# Design review: a nanobody against a Nonomuraea iron-siderophore binding lipoprotein

Target lipoprotein, possibly a single domain: MAQLDAARAAHPEFAGQTAVVVSWYKNAVAPFTTTDVRGRLVTGIGLKGQPEIDKIAGGSFYTVLSPERIDLIDVDRISVIADRADQSALKNVELFANLPAVKNGKVSYLLDSEGPAIGAAISQGTLLSLPYAIDELVKSVGQG

Starting nanobody: EVQLVESGGGLVQAGGSLRLSCVASGINLDDFPIAWYRQPPGNERDWVATIFLDDIDYADSVKGRFTVSRDNAKNTLYLQMNSLEPEDTATYYCWDRFLSIWGQGTLVTVSS

Modelled complex:
């Protein structure tokens, strides 16, 4: 994937940093594993996954965390897939707001069912959507 | 592979009722916020309702007329639509909010 190689070359600072992609709705968070399409895009642009999420998922491509386990997404960078109302609600969740990645501006907020639906593009991972998804993910993560 | 398959759409007279089904495979619907959306002809998709655990939210335009329920043994979500109006004409989709997976949709046509 020449596009992924270009992203890694443009962002050498990603190397060694951990990242996770999560979906969020109300008080539930669903992180994706490194074997899921969303996790593979994250590692494909040079970031590392969160091994504890892969363990908890037990071979699944995702898990769902109770709110008190938000510590499991205490990683260097977080990409949140959620629509606008859920993103706004999440910013008011104190355990989330206190994560170092949030305080350090290392969180990407990606829309899903609303446009521009970068989260949906990442989740679908089709030949038509994938180049767009990679570019937008890199832009979003690189802002931090 | 995770799939959502809607069924139960059709032609119905105004004032009538129809029940849609969304059958899931590859996941337990219990674990996920699942939404019903609809897309009227030539328009964008509109949110209808979302169920997550025991929490059900409805769009104002369907409150009191539409009811969501779930049969966990059949891994199926239902949308009971009563007092249908021509404005309810749309393709109805179920959507897994966490996984961002849409069904193929089922067409509902409400004639006056």
């Amino acid at each position: 994937m020449a596009q992924l190689d270009a992203a890694r070359a443009a962002h050498p600072e990603f190397a060694g940093q951990t990242a996770v992609v999560v979906s969020w709705y109300k008080n539930a968070v669903a992180p994706f594993t490194t074997t899921d399409v969303r996790g593979r895009l994250v590692t494909g642009i040079g970031l590392k996954g969160q091994p504890e999420i892969d363990k908890i998922a037990g071979g699944s491509f995702y898990t769902v965390l109770s709110p008190e386990r938000i510590d499991l997404i205490d990683v260097d960078r977080i990409s949140v897939i959620a629509d606008r109302a859920d993103q706004s609600a999440l910013k008011n969740v104190e355990l989330f707001a206190n994560l170092p990645a949030v305080k350090n501006g290392k969180v990407s907020y990606l829309l899903d069912s609303e446009g521009p639906a970068i989260g949906a593009a990442i989740s679908q991972g089709t030949l038509l959507s994938l180049p767009y998804a990679i570019d937008e993910l890199v832009k979003s993560v690189g802002q931090g | 592979e995770v799939q959502l398959v809607e069924s139960g759409g059709g032609l119905v007279q105004a004032g009538g009722s129809l029940r849609l089904s969304c059958v899931a495979s590859g996941i337990n619907l219990d674990d996920f916020p699942i939404a019903w959306y609809r897309q009227p002809p030539g328009n964008e998709r509109d949110w209808v309702a979302t169920i997550f655990l025991d929490d059900i939210d409805y769009a104002d335009s369907v409150k009191g007329r539409f009811t969501v329920s779930r049969d966990n043994a059949k891994n199926t979500l239902y949308l009971q639509m009563n007092s249908l109006e021509p404005e309810d004409t749309a393709t109805y989709y179920c959507w897994d909010r966490f996984l961002s997976i849409w069904g193929q949709g089922t067409l509902v046509t409400v004639s006056s």

The site combined an aromatic patch, around target Y25, F32, F61 and Y62, with charged residues such as K26 and D112. The starting binder approached it with all three CDR loops, its D55 and D57 forming salt bridges with target K26.

All structures and binding outcomes here were computed, not measured. Numbering is sequential along each chain and follows no antibody scheme. Every change was made in the binder, on the best design so far, called the baseline.

## 1. F32->M

Binder F32, in CDR1, rested against target Y62. F32->M gave a likely better binder than the starting design and became the baseline. Methionine kept the same partner, and its flexible chain may have fitted the tyrosine more easily than a rigid ring.

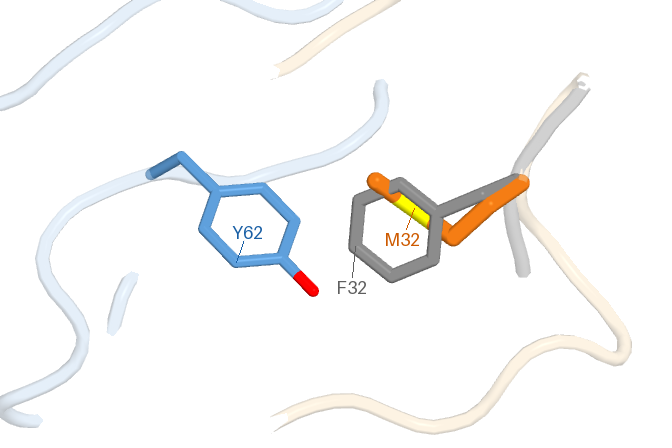
F32->M beside target Y62, with the old side chain gray, the new one orange and target residues blue. Throughout, dashed lines are the polar contacts of just the one model drawn; the text goes by what most predictions agree on, which may be fewer bonds.

## 2. P33->E/F52->K

Binder P33 in CDR1 and F52 in CDR2 both contacted target Y25, and F52 also reached target A28. The P33->E/F52->K variant showed far poorer predicted binding and was dropped. It could not be placed reliably on the target. Putting charges against a largely nonpolar surface was a plausible cause, though neither change was tested alone.

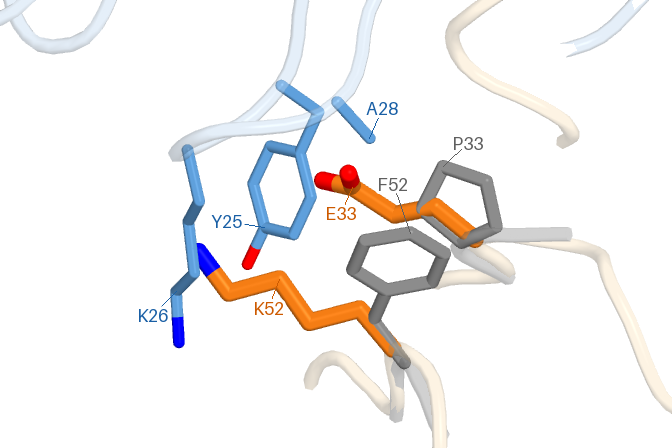
P33->E/F52->K laid onto the earlier pose, with target Y25, K26 and A28.

## 3. F98->V

In CDR3, binder F98 nestled among target S23, W24, Y25, A28, A30 and V64, its backbone hydrogen bonding to S23. F98->V appeared to impair predicted binding severely, so phenylalanine stayed. No dependable pose emerged. The short, branched valine was probably unable to fill the space the ring had occupied.

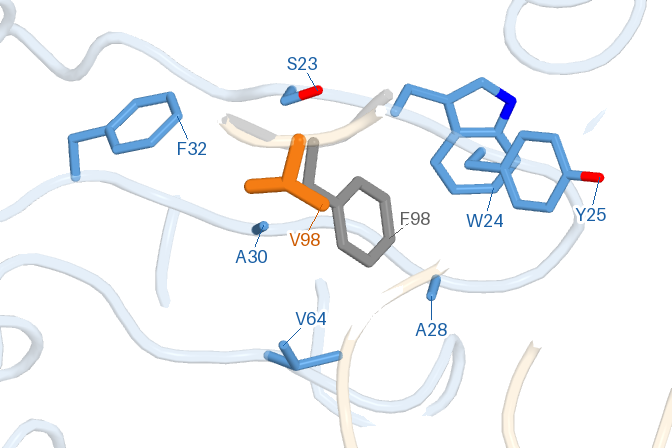
F98->V among target residues including S23, W24, Y25 and V64.

## 4. G26->Y

Binder G26, in CDR1, had no stable contact with the target. G26->Y left the design likely on par with the baseline and was not kept. Tyrosine found no steady partner either, presumably because the position lay too far from the target in this pose.

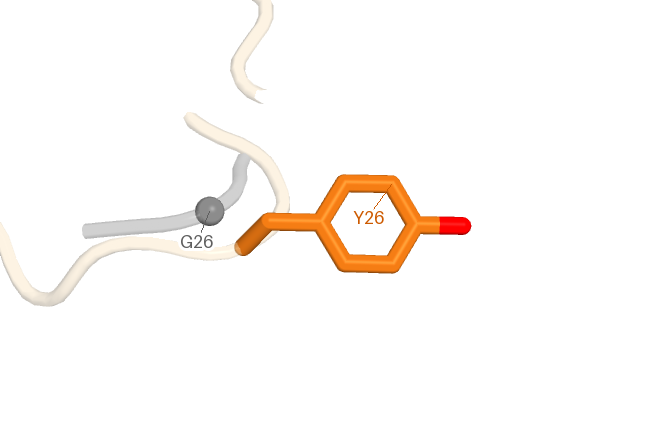
G26->Y, with no target residue near enough to draw.

## 5. T50->I/S100->T

Binder T50 in CDR2 leaned on target Y25, while S100 in CDR3 hydrogen bonded to target D112. The T50->I/S100->T variant showed essentially unchanged predicted binding, and the baseline stood.

Isoleucine still met target Y25. Threonine lay against target D112 and A120 and hydrogen bonded to target S123 instead, while binder R97 gained a salt bridge to D112. The new polar contacts may only have repaid the lost bond and the cost of displacing water.

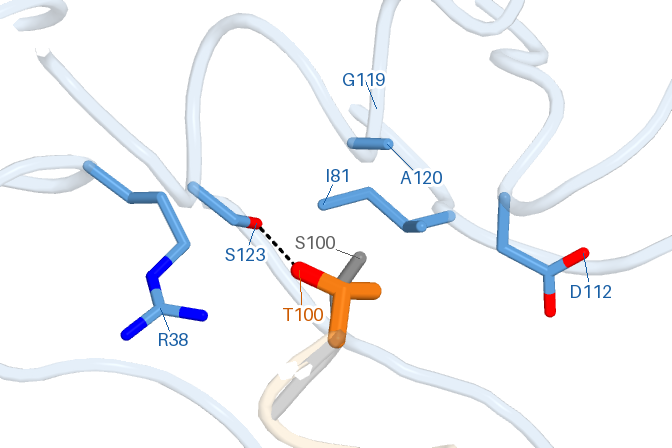
S100->T with nearby target residues including D112, A120 and S123.

## 6. F98->L

Binder F98 still occupied the pocket around target S23, Y25, A30 and V64. F98->L appeared to have no real effect on predicted binding and was not adopted.

Leucine retained the backbone bond and most of the packing, though not with target Y25 or V64. Binder F52 picked up target K26, and binder T50 lost target Y25. Set beside valine, this suggested that a sufficiently long hydrophobic side chain could serve here without a ring.

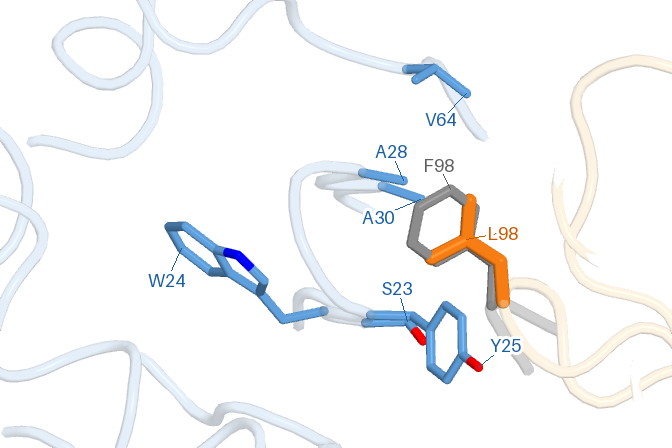
F98->L with target S23, W24, Y25, A28, A30 and V64.

## 7. P33->G/I34->A

In CDR1, binder P33 lay against target Y25, while I34 had no consistent target contact. P33->G/I34->A produced a likely better binder, and both changes were carried forward.

G33 only grazed target Y62, and A34 had no steady partner. Elsewhere, binder D31 gained target V64, and binder F52 gained target K26 and V64. Binder M32, T50 and W95 lost their packing against target Y62, Y25 and D112, respectively. The smaller residues may have let the loops settle differently on the target, but their separate contributions were unknown.

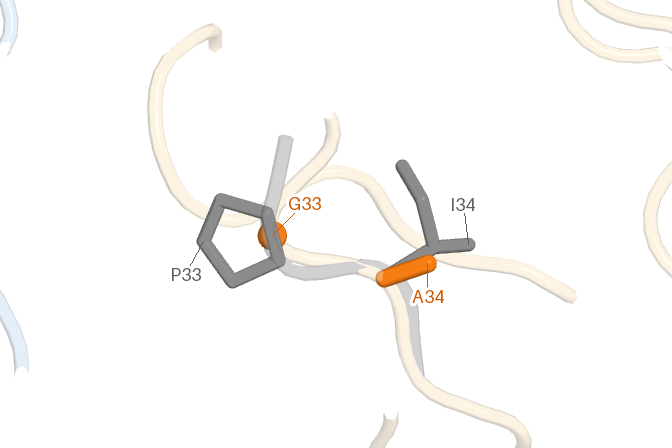
P33->G/I34->A with the old binder laid onto the new pose and no target residue close enough to draw.

## 8. T50->M/S100->A

Binder T50 now only brushed target Y25 and K26, and binder S100 lightly touched target D112. The T50->M/S100->A variant showed much poorer predicted binding and was discarded. Its pose was uncertain, and such faint original contacts did not explain the loss. Methionine might have crowded the interface, or the serine hydroxyl might have supported CDR3.

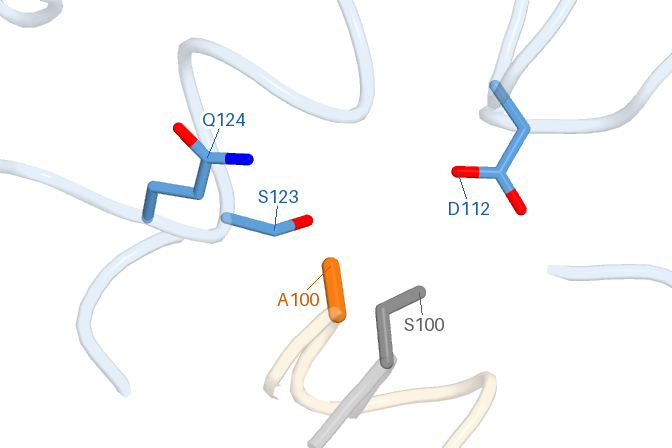
S100->A with target D112, S123 and Q124.

## 9. F98->H

On this baseline, binder F98 contacted target S23, Y25, A30, F32 and Y62. F98->H appeared to weaken predicted binding sharply and was not retained. No reliable pose was found. Histidine is aromatic but smaller and more polar, and burying its nitrogens in this largely hydrophobic pocket was probably costly.

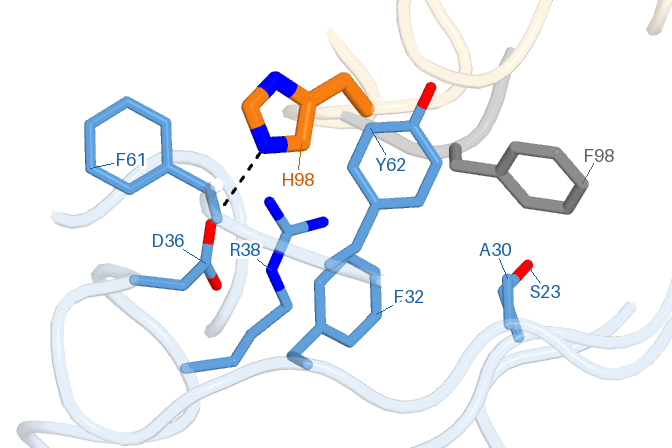
F98->H with target residues including S23, A30, F32 and Y62.

## 10. G26->Y/S100->N

Binder G26 now skimmed target S60 and F61, and binder S100 remained in marginal contact with target D112. With G26->Y/S100->N, the design was likely a better binder, and it became the baseline.

Y26 packed against target F61, and its backbone hydrogen bonded to target S60 and the F61 backbone. N100 only grazed target D112, A120 and S123, while the backbone of binder L99 gained a hydrogen bond to S123. G26->Y had been neutral in trial 4, so the rearrangement in trial 7 may have brought a partner within reach. A contribution from asparagine could not be excluded.

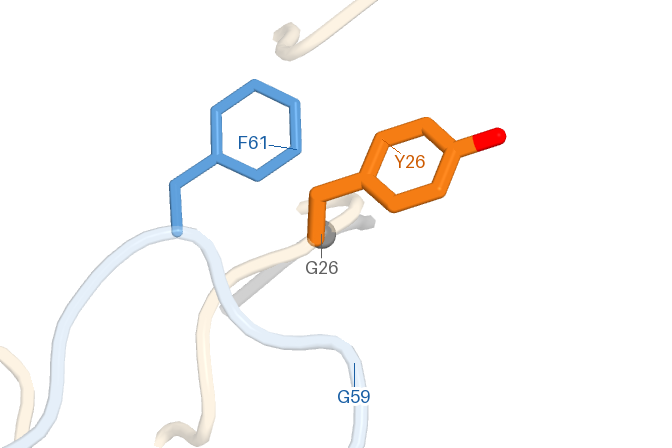
G26->Y beside target G59 and F61.

## 11. F98->Y

The ring of binder F98 sat among target S23, Y25, A30, F32, Y62 and V64. The F98->Y variant showed far poorer computed binding, leaving the baseline in place.

Tyrosine gained a backbone hydrogen bond to target R38 but lost target Y25 and F32. Binder F52 also lost target V64, and binder L99 its bond to target S123. The pocket apparently could not take the extra hydroxyl without disturbing the surrounding packing.

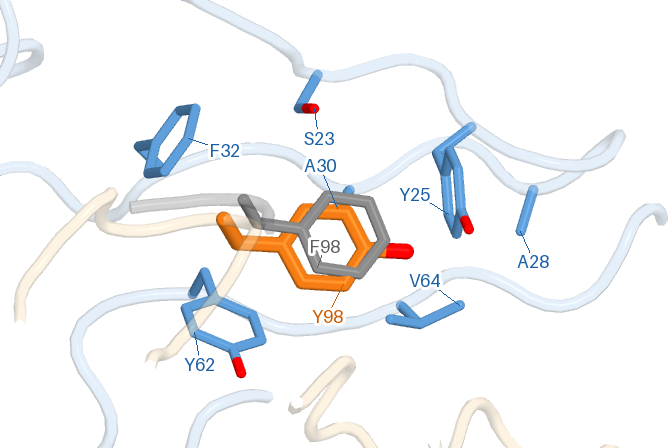
F98->Y among target residues including Y25, F32, Y62 and V64.

## 12. F98->H/N100->Y

Binder F98 filled the same pocket, while binder N100 lightly touched target D112, A120 and S123. F98->H/N100->Y appeared to impair predicted binding and was dropped.

H98 hydrogen bonded to target S23 and, through its backbone, to target R38, but lost target A30 and V64. Y100 packed against all three of asparagine's neighbors and hydrogen bonded to D112. Binder R97 gained a salt bridge to D112, and binder D31 met target Y62. The loss was milder than in trial 9, so tyrosine may have partly offset histidine, although the baselines differed.

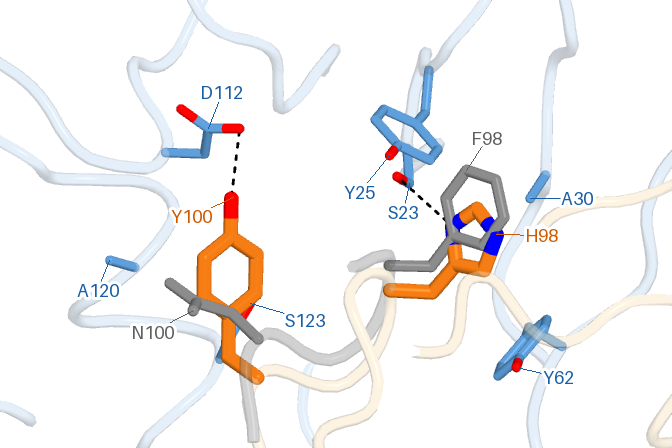
F98->H/N100->Y with target residues including S23, Y62, D112 and S123.

## 13. D31->N

Binder D31, in CDR1, hydrogen bonded to target T63 and lay against both T63 and V64. D31->N was likely on par with the baseline, which kept aspartate. Asparagine held only V64, while binder L99 gained a backbone hydrogen bond to target R38. Either these effects balanced, or the charge and the T63 bond mattered little.

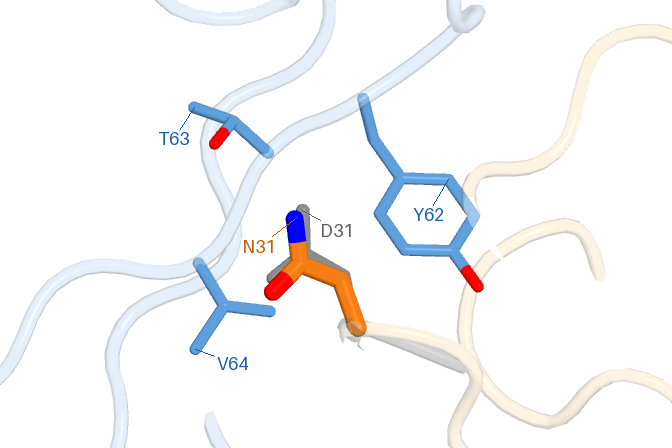
D31->N with target Y62, T63 and V64.

## 14. I56->L

Binder I56, in CDR2, made no lasting target contact. The I56->L variant showed about the same predicted binding and was not kept. Leucine did not engage the target either, so this conservative swap probably left the interface undisturbed.

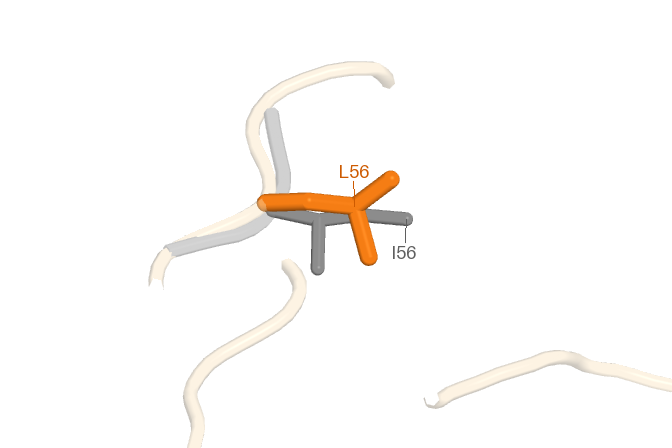
I56->L, with no target residue within drawing distance.

## 15. I27->V

Binder I27, in CDR1, rested on target Y62. I27->V appeared to make little difference to predicted binding, and isoleucine stayed. Valine still reached Y62, although binder Y26 lost its backbone bond to target S60. Preserving the hydrophobic contact seemed to be enough.

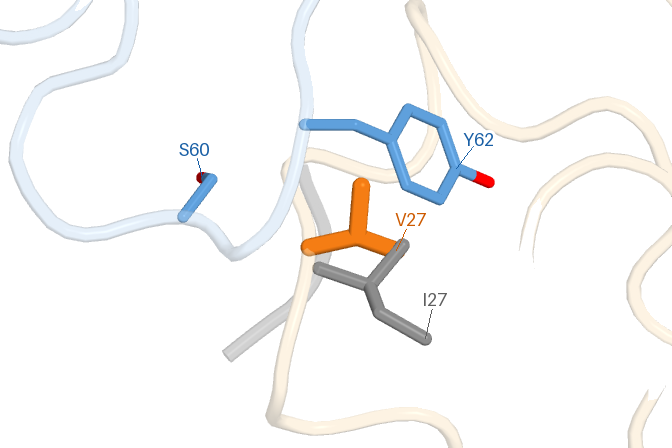
I27->V with target S60 and Y62.

## 16. D96->M

Binder D96, in CDR3, packed against target Y62 and hydrogen bonded to it. D96->M gave a likely much poorer binder and was rejected.

Methionine made no steady target contact. Binder D31 and M32 engaged target Y62 instead, and binder R97 gained a salt bridge to target D112, but binder Y26 lost its hold on target S60 and F61. Aspartate may have held Y62 so that the adjoining target loop lined up with CDR1.

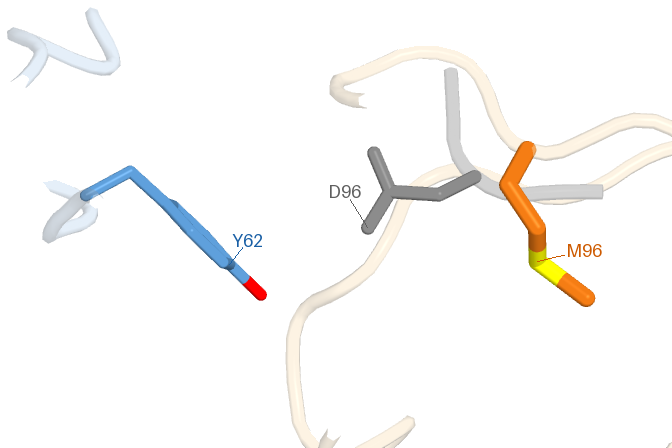
D96->M beside target Y62.

## The final design and what the target favored

The best design came from trial 10 and carried G26->Y/F32->M/P33->G/I34->A/S100->N. It was predicted to bind far better than the start, with moderate confidence in the modelled interface.

Final nanobody: EVQLVESGGGLVQAGGSLRLSCVASYINLDDMGAAWYRQPPGNERDWVATIFLDDIDYADSVKGRFTVSRDNAKNTLYLQMNSLEPEDTATYYCWDRFLNIWGQGTLVTVSS

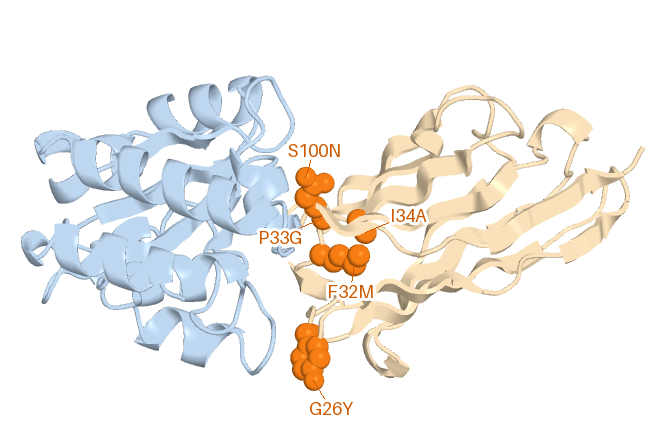
The final complex, with the target pale blue, the binder pale orange and side chains that differ from the start as orange spheres.

The predictions favored a sizeable hydrophobic side chain at binder position 98, among target Y25, A30, F32 and Y62. Nothing tried beat phenylalanine, though leucine matched it on an earlier baseline. Nearby, they favored aspartate at binder 96, able to hydrogen bond to target Y62. Binder F52, R97 and L99 added packing, and binder D55 and D57 paired with target K26, but none of these was varied alone.

In the binder's CDR1, the predictions favored methionine at 32, small residues at 33 and 34 together, and a tyrosine at 26 reaching target F61, which was an improvement only in the trial that also brought N100 into CDR3. Binder positions 27, 31 and 56 tolerated conservative swaps.

The predictions argued against a short or polar side chain at binder 98, methionine at 96, the charged pair P33->E/F52->K and the combination T50->M/S100->A. Extra hydrogen bonds and salt bridges did not make up for disturbed packing on the target's aromatic patch.